Q: A tyrosine stands among acidic residues on one helix of the target, peptide chain release factor 1 from a Paludibacteraceae bacterium, and an antibody Fv is modelled against that face. These are the sequences.

Target: MTREDLLMEIQNCDEMLYTTAEANLMLEYQASVKSFVPRNEEEAEACKKLIADFGELSKMILELEDRIELTANNVVEPTKSEIEDLRKLFDKIESKDFDATDMYENLIGEQI

Starting Fv: VH: QVQLQESGPGLVKPSETLSLTCTVSGSLLGFYFWHWVRQPPGKGLEGLGVILGLDIVRYNSALMSRVTISKDNSKSQVSLKMSSLTAADTAVYYCARERRYKGMNVWGQGTTVTVSS VL: DIQMTQSPSSLSASLGDRVTISCSASQGIYNKLNWYQQKPDGTVKLLIYYTSRLQSGVPSRFSGSGSGTDYTLTISSLQPEDIATYYCQQYYSSPRTFGGGTKLEIK

This is the structural model for those sequences.
């Protein structure tokens, strides 16, 4: 991953952050938006967990973005170890996003 | 089940503005990414752009000066506007829903737009 | 912009054949690649996302692999309903871009 690749990943992090923030807003203000209202206590509990999961995901994305910016602004080219560490964090974020997306779709009853 | 239906004019004159609407049923607009994709006759698929969370839009670089994508949550609609049409804009236009970085798994049937005098 | 090159542009194969379609990116895309099928009537459906993950409802004869710049879609045993045009798409960098397509016909 070159310095240019790192700057591109900042844009990808911003995209994930915006979508995650929107999902949290929808879940937190569900009654006022009328887009999702828990029908029972089980769904209400799942909704609370999902809000927490998207919140954690947002924090991880912000951390990755900060680390990428610091690495990209360094005069010295990043080492293989630094690139590998960033990729591991990226992979962890992607895995958590896949899980959160599946949980959200199950909660609202969507398939596919 | 999620359904996407494109609607708009089938025939439009050169230099005019194309306005298409994708009506979404069975899905919230938030959380997901919404695409417009077109296909000129005999050619491949060409992405026009994608609207992301908090209405951030990423456009096809060659077309960004004439394309606008927006969504209206209250109407469950995603819109495409394209100005300064030419015959080269004749195509089938699709809308599609993307699960966050998991591909466009729901597509509309497409609507044919012909740009002709 | 990242250019996606598919090969071949068209091919004919017999029922039961193993079919492989290639997609090459102008730079590394870190497995952020999807495959789509477009039937002759124009309907489009997602087959594979993130290089190798099979979309729900897609037959297991479809598989994807690759890394870096080079990716492949494989149909292990060609069926009559697989007549279609196949597209790859990268989503690593904006704008998201499609390959030129591979038209598959049955002999």
């Amino acid at each position: 991953m070159t310095r240019e690749d790192l700057l591109m990943e900042i844009q990808n992090c911003d995209e994930m952050l915006y979508t995650t923030a929107e999902a949290n807003l929808m879940l937190e203000y569900q009654a006022s938006v009328k887009s999702f209202v828990p029908r029972n206590e089980e769904e209400a509990e799942a909704c609370k967990k999902l809000i927490a999961d998207f919140g954690e995901l947002s924090k991880m994305i912000l951390e990755l973005e900060d680390r990428i910016e610091l690495t990209a602004n360094n005069v010295v080219e990043p080492t293989k170890s630094e690139i590998e560490d960033l990729r591991k964090l990226f992979d962890k974020i992607e895995s958590k996003d896949f899980d959160a997306t599946d949980m959200y779709e199950n909660l609202i009853g969507e398939q596919i | 089940q999620v359904q996407l239906q494109e609607s708009g004019p089938g025939l439009v004159k050169p230099s005019e503005t194309l306005s298409l609407t994708c009506t979404v049923s069975g899905s919230l607009l938030g959380f997901y990414f919404w695409h417009w994709v077109r296909q000129p006759p005999g050619k491949g698929l060409e992405g026009l752009g994608v609207i992301l969370g908090l209405d951030i839009v990423r456009y096809n670089s060659a077309l960004m000066s004439r394309v606008t994508i927006s969504k209206d949550n209250s109407k469950s609609q995603v819109s495409l506007k394209m100005s300064s049409l030419t015959a080269a804009d004749t195509a089938v236009y699709y809308c599609a829903r993307e699960r966050r970085y998991k591909g466009m798994n729901v597509w509309g049937q497409g609507t044919t737009v012909t740009v002709s005098s | 912009d990242i250019q996606m090159t598919q090969s071949p542009s068209s091919l004919s194969a017999s029922l039961g054949d193993r079919v492989t379609i290639s997609c090459s990116a102008s730079q590394g895309i870190y497995n952020k690649l999807n495959w789509y099928q477009q039937k002759p009537d124009g309907t489009v459906k997602l087959l594979i996302y993130y290089t190798s993950r099979l979309q729900s409802g897609v037959p297991s004869r479809f598989s994807g692999s690759g890394s870096g710049t080079d990716y492949t879609l494989t149909i292990s045993s060609l069926q009559p309903e697989d007549i279609a045009t196949y597209y790859c798409q990268q989503y690593y960098s904006s704008p998201r871009t499609f390959g030129g397509g591979t038209k598959l016909e049955i002999k």

How should I read the results?

A: Every structure and every change in binding is a computed prediction, and none is measured. H: and L: mark the antibody's heavy and light chains, while target residues, such as that tyrosine, Tyr18, have no prefix. Numbering runs sequentially along each chain, without an antibody scheme. Each design is made from the incumbent, the best so far, and compared with it.

Q: H:Arg100 in CDR-H3 lies against Thr19, hydrogen-bonds to Thr20 and forms a salt bridge with Asp97. How does binding shift, if at all, with H:R100K?

A: Predicted binding shifts downward, and the complex cannot be placed with confidence. Lysine keeps the charge, but probably cannot match the way arginine's broad guanidinium group reaches several partners at once.

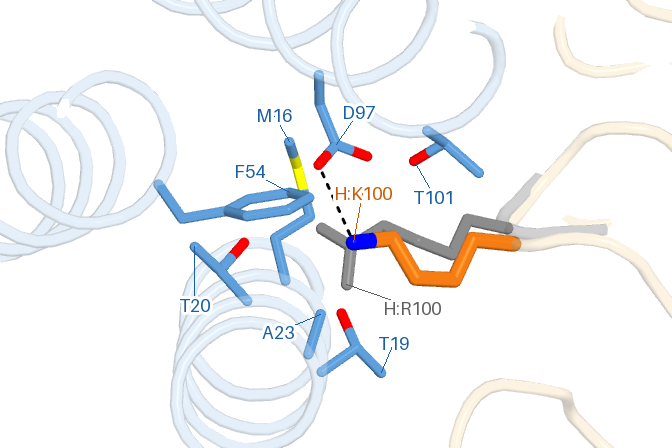
H:R100K near Thr19, Thr20 and Asp97, with the old side chain in gray, the new one in orange and target residues in blue. Here and below, any dashes link polar atoms that lie close in one sampled model; the discussion ignores those that don't recur across predictions.

Q: H:Tyr32 in CDR-H1 rests against Glu105 and hydrogen-bonds to it, and L:Arg53 in CDR-L2 leans on Phe98. After H:Y32S with L:R53A, does binding go down?

A: Yes, it is predicted to go down, and no reliable pose emerges. Both replacements are much smaller and may leave their partners out of reach, but the blame cannot be divided between them.

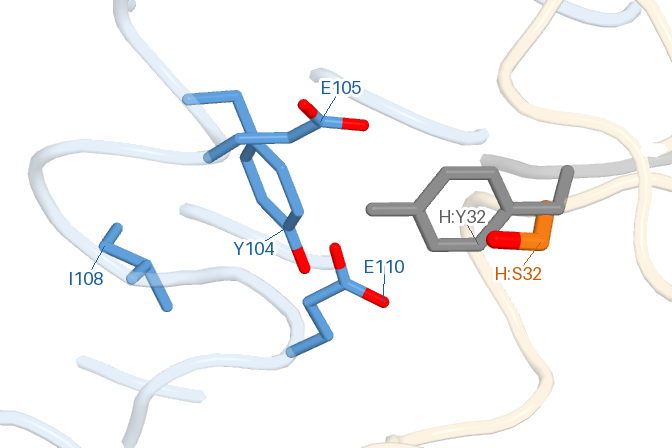
H:Y32S beside Tyr104, Glu105, Ile108 and Glu110.

Q: H:Y32L replaces the same partner of Glu105, and L:K32T removes a CDR-L1 lysine that pairs with Glu94. Is this design better or worse than the incumbent?

A: Far worse, with a steep drop in predicted binding and an uncertain pose. Leucine has no hydroxyl and threonine no charge, so the pair plausibly gives up polar links to separate glutamates.

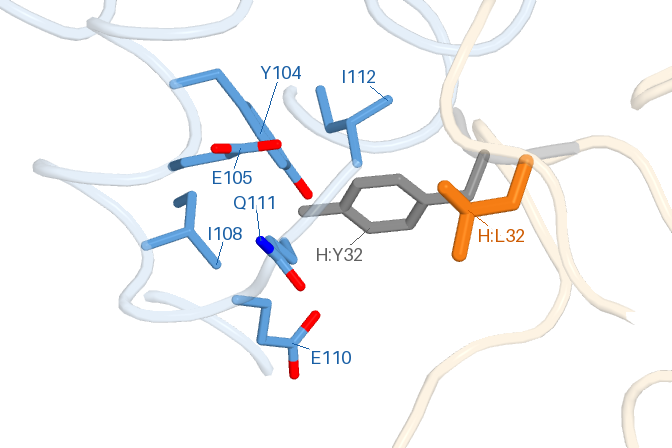
H:Y32L among Tyr104, Glu105, Ile108 and Glu110.

Q: H:Phe33 in CDR-H1 sits against Thr19. What is the expected affinity change for H:F33N?

A: A predicted decrease. The geometry is too uncertain to assign new contacts, though a small polar amide is probably a poor substitute for a flat ring covering threonine's methyl group.

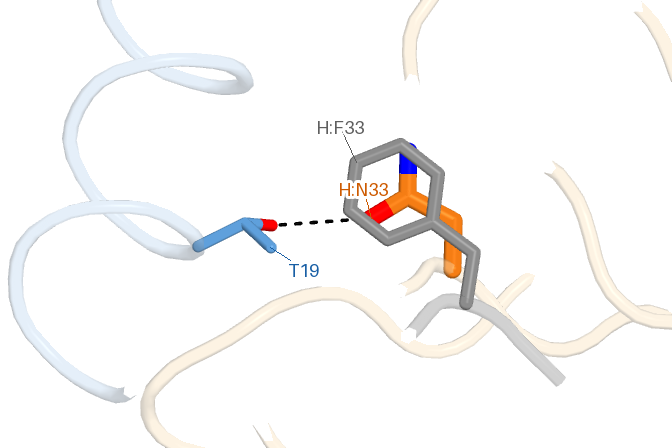
H:F33N next to Thr19.

Q: Also in CDR-H1, H:Gly26 only grazes Glu110. Which way does binding move when H:G26R is joined by H:F33P, at the position facing Thr19?

A: Downward in the prediction, with no dependable pose. Proline removes the ring and constrains the backbone, while losing glycine may also restrict the loop. Either mutation could be responsible.

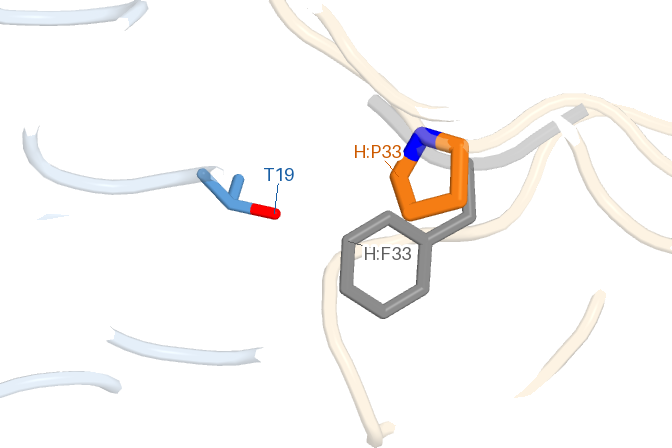
H:F33P near Thr19, with the variant laid onto the earlier design's pose.

Q: H:Y32I changes only the tyrosine that touches and hydrogen-bonds to Glu105. Does binding fall?

A: Yes, computed binding falls, and the pose is unresolved. This design isolates the position. Together with the serine and leucine designs, it suggests that Glu105 suits a side chain offering both reach and a hydrogen-bond donor. The starting sequence is still the incumbent.

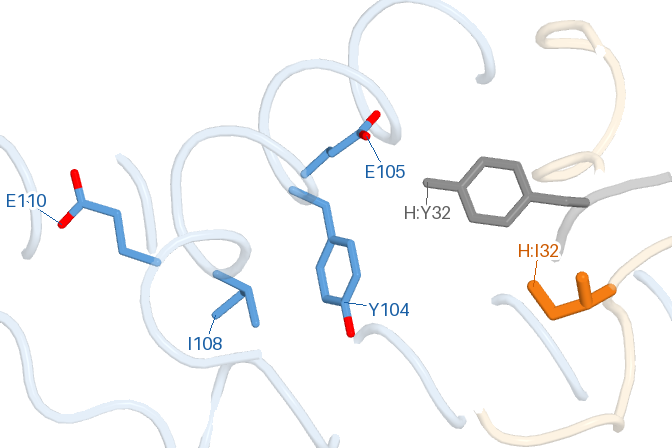
H:Y32I beside Tyr104, Glu105, Ile108 and Glu110.

Q: H:Ile56 in CDR-H2 lies against Tyr18. Would H:I56L bind better or worse than the incumbent?

A: Better; predicted binding improves. H:Leu56 keeps the Tyr18 contact and also reaches Glu15, and H:Asp55 no longer sits close to the like charge of Glu22. Leucine branches farther from the backbone, which may let the loop settle more comfortably against the helix. This design becomes the incumbent.

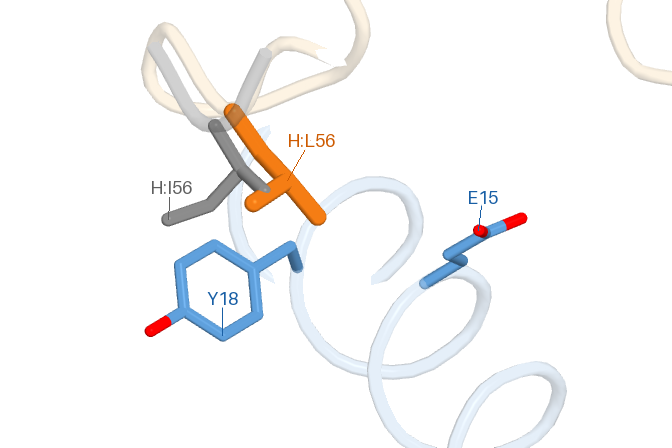
H:I56L with Glu15 and Tyr18.

Q: In this incumbent, H:Arg100 lies against Thr19 and hydrogen-bonds to its side chain and backbone, as well as to Thr20, while pairing with Asp97. What affinity change is expected from H:R100K here?

A: A predicted decrease. H:Lys100 keeps the Asp97 salt bridge and the Thr20 hydrogen bond, but touches Thr19 without bonding to it. Elsewhere, H:Tyr101 gains a hydrogen bond to Glu15, while H:Lys102 loses contact with Thr101 and L:Tyr50 with Phe98. In this pose, arginine's value seems to lie in its hydrogen bonding as well as its charge.

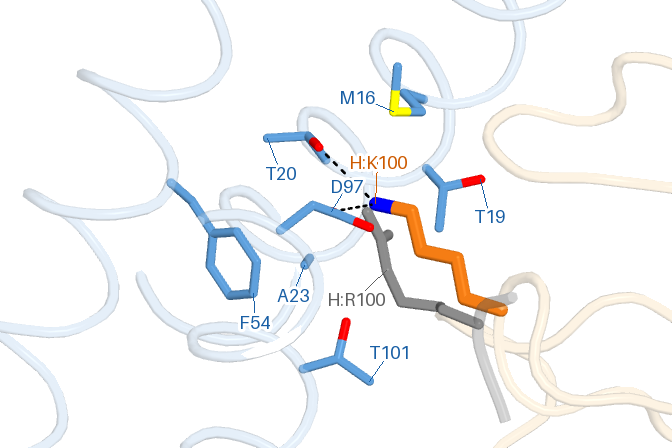
H:R100K among Met16, Thr19, Thr20 and Asp97.

Q: L:Tyr92 in CDR-L3 touches Met8 and Glu9, hydrogen-bonds to Glu9, and bonds to Asn12 through its backbone. How does binding shift if L:Y92R accompanies H:R100K, at the arginine linking Thr19, Thr20 and Asp97?

A: It is predicted to shift downward. L:Arg92 forms a salt bridge with Glu9 and keeps Met8 and Asn12, and L:Tyr30 gains a hydrogen bond to Asp5. H:Lys100 still pairs with Asp97 but bonds to neither threonine, and H:Lys102 loses its bond to the Phe98 backbone. Since H:R100K alone already scores below this incumbent, L:Y92R need not be harmful, but it does not rescue the design.

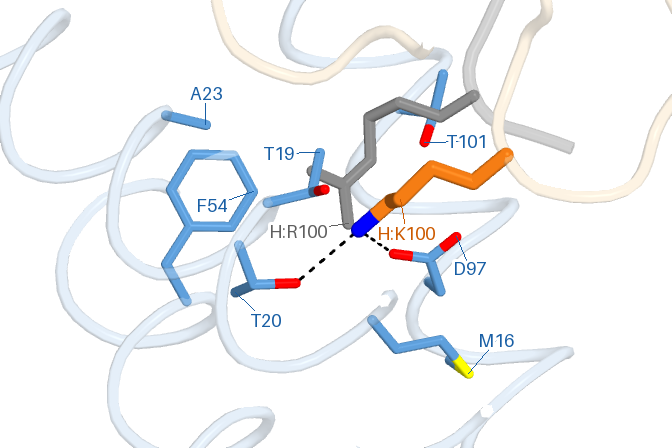
H:R100K, from the paired design, near Thr19, Thr20 and Asp97.

Q: H:F33Y adds only a hydroxyl to the ring that rests on Thr19. Does binding go down?

A: Yes, predicted binding goes down sharply, and there is no trustworthy pose to inspect. One possibility is that the ring's tip has neither room nor a partner for a hydroxyl.

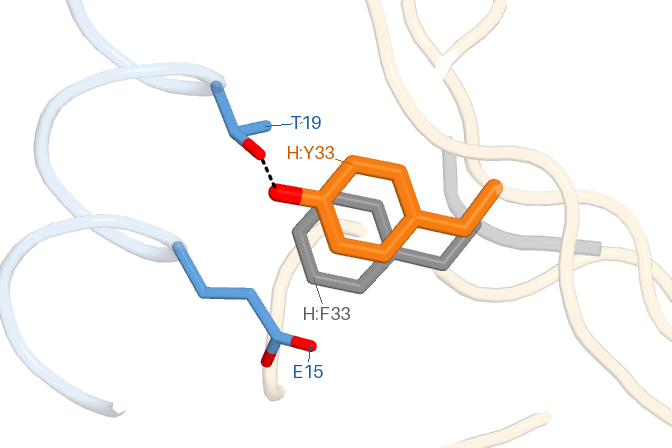
H:F33Y near Glu15 and Thr19.

Q: H:Leu54 in CDR-H2 touches Tyr18 and Glu22, with a backbone hydrogen bond to Glu22. H:Glu98 in CDR-H3 has no lasting target contact. Is H:L54I with H:E98Y better or worse than the incumbent?

A: Better; modelled binding improves, although neither new residue holds a steady contact with the target. The pose shifts, bringing H:Phe31 against Thr19 and Glu105, and H:Phe33 against Glu15. Meanwhile H:Leu28 leaves Met26, H:Leu56 leaves Glu15, and the framework residue H:Lys71 loses its salt bridge to Glu22.

The contacts do not directly explain the gain. Removing a negative charge may help against so acidic a target, or the loops may be reshaped, but neither mutation can take the credit alone. Both join H:I56L in the new incumbent.

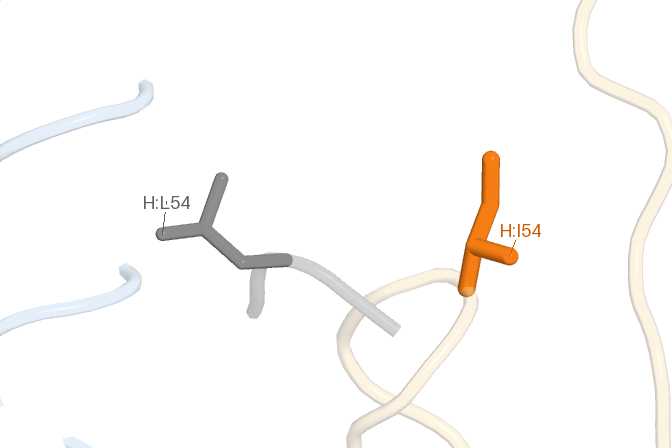
H:L54I, with the old binder laid onto the new pose and no target residue close enough to be drawn.

Q: H:Leu52 in CDR-H2 now touches Glu15 and Tyr18, and its backbone hydrogen-bonds to Tyr18. H:Tyr101 in CDR-H3 lies against Glu94, Asp97 and Phe98, with a hydrogen bond to Asp97. What is the expected affinity change for H:L52M with H:Y101T?

A: A large predicted decrease. H:Thr101 keeps the tyrosine's partners, but H:Met52 makes no stable contact. The pose moves, and H:Phe31 comes away from Thr19 and Glu105, despite a new salt bridge from H:Arg99 to Asp97. Flexible methionine may seat less well than leucine, though the smaller threonine could also contribute.

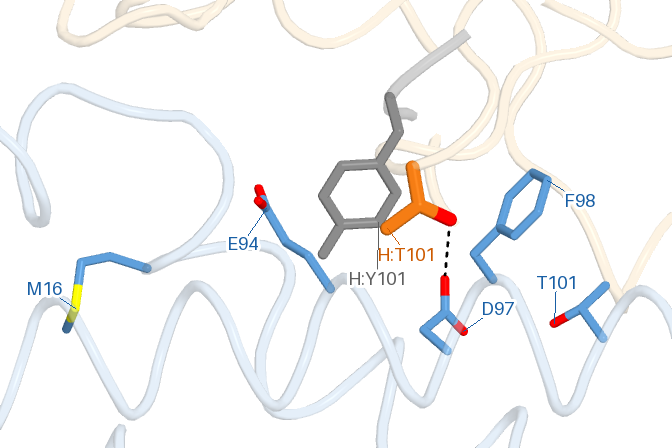
H:Y101T among Glu94, Asp97 and Phe98.

Q: In the incumbent's pose, H:Phe33 nestles against Glu15, Tyr18 and Thr19. How does binding shift with H:F33Y in this setting?

A: Far downward, by the prediction. H:Tyr33 merely brushes Glu15 and Met16, and the binder moves. H:Leu52 loses its hold on Tyr18 and H:Phe31 leaves Thr19, although H:Arg100 picks up Asp97. Taken with the asparagine and proline designs, this suggests a snug, nonpolar spot that phenylalanine fits closely.

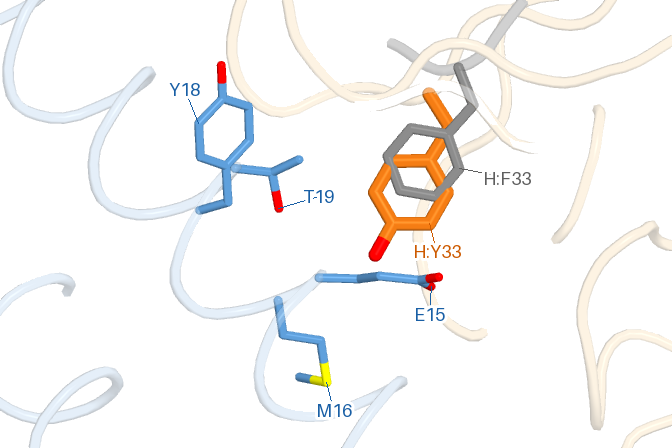
H:F33Y with Glu15, Met16, Tyr18 and Thr19.

Q: H:Arg99 in CDR-H3 lies along Thr101 and Glu105, hydrogen-bonds to the side chain and backbone of Thr101, and forms a salt bridge with Glu105. After H:R99I, does binding drop?

A: Yes, a large drop is predicted. H:Ile99 retains only a nonpolar contact with Glu105. The pose changes, separating H:Phe31 from Glu105 and both H:Leu52 and H:Lys71 from close contacts with Tyr18. Isoleucine offers no charge or side-chain donor, so the arginine's polar network probably helps to position the whole binder.

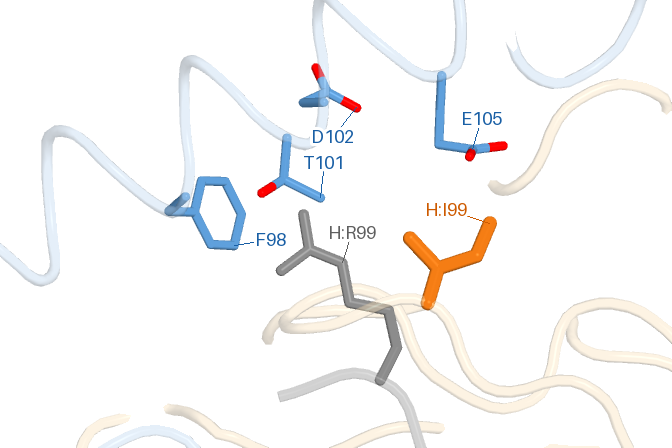
H:R99I near Phe98, Thr101, Asp102 and Glu105.

Q: H:Arg100 in the incumbent touches Glu15 and Met16 and forms salt bridges with Glu15 and Glu94. L:Tyr92 still meets Met8, Glu9 and Asn12. Is H:R100K with L:Y92R better or worse on this background?

A: Neither; predicted binding is about the same, so the incumbent stays. H:Lys100 turns to Thr19 and Asp97. L:Arg92 keeps Met8 and Asn12 and pairs with Asp5 and Glu9, but approaches the like charge of Arg87. H:Lys102 gains a salt bridge to Glu105 as H:Tyr32 loses that residue. Gains and losses appear to cancel. The same pair was unfavorable earlier, so its effect seems to depend on the surrounding pose.

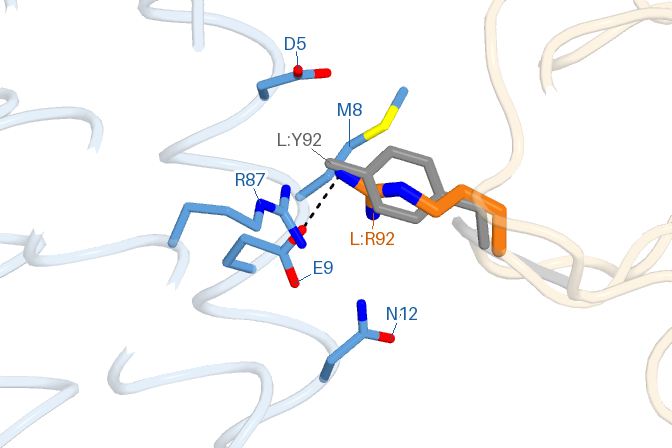
L:Y92R among Asp5, Met8, Glu9, Asn12 and Arg87.

Q: Which design comes out best overall?

A: The one carrying H:L54I, H:I56L and H:E98Y. Its predicted binding is far better than the start's, and its interface is modelled with confidence.

Final Fv: VH: QVQLQESGPGLVKPSETLSLTCTVSGSLLGFYFWHWVRQPPGKGLEGLGVILGIDLVRYNSALMSRVTISKDNSKSQVSLKMSSLTAADTAVYYCARYRRYKGMNVWGQGTTVTVSS VL: DIQMTQSPSSLSASLGDRVTISCSASQGIYNKLNWYQQKPDGTVKLLIYYTSRLQSGVPSRFSGSGSGTDYTLTISSLQPEDIATYYCQQYYSSPRTFGGGTKLEIK

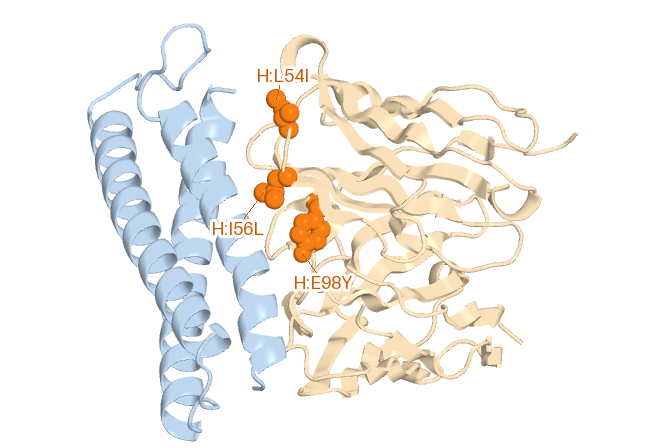
The whole final complex, with the target in pale blue, the binder in pale orange and the side chains that differ from the start as orange spheres.

Q: What does this target want from a binder?

A: The predictions favor nonpolar side chains against Glu15, Tyr18 and Thr19, surrounded by positive charges and hydrogen-bond donors for the acidic helices. The clearest preferences are phenylalanine at H:33, arginine at H:99 for Thr101 and Glu105, and tyrosine at H:32 for Glu105. Arginine at H:100 beats lysine whenever that swap is made alone. Leucine at H:52 also looks worth keeping, on less direct evidence.

The final model adds H:Arg58 at Asp14 and Glu15, L:Arg96 at Glu15, L:Lys32 at Glu94 and H:Lys102 at Asp102, with aromatic contacts from H:Phe31, H:Tyr101 and L:Tyr92. These are modelled contacts whose individual worth is not isolated.

The predictions disfavor shrinking the H:33 ring or adding a hydroxyl to it, and replacing the polar partners of Glu105 with aliphatic residues. Extra salt bridges alone do not ensure a gain. The favored changes, leucine at H:56 and the pairing of isoleucine at H:54 with tyrosine at H:98, lie outside the final model's main contacts and probably help by adjusting how the loops sit.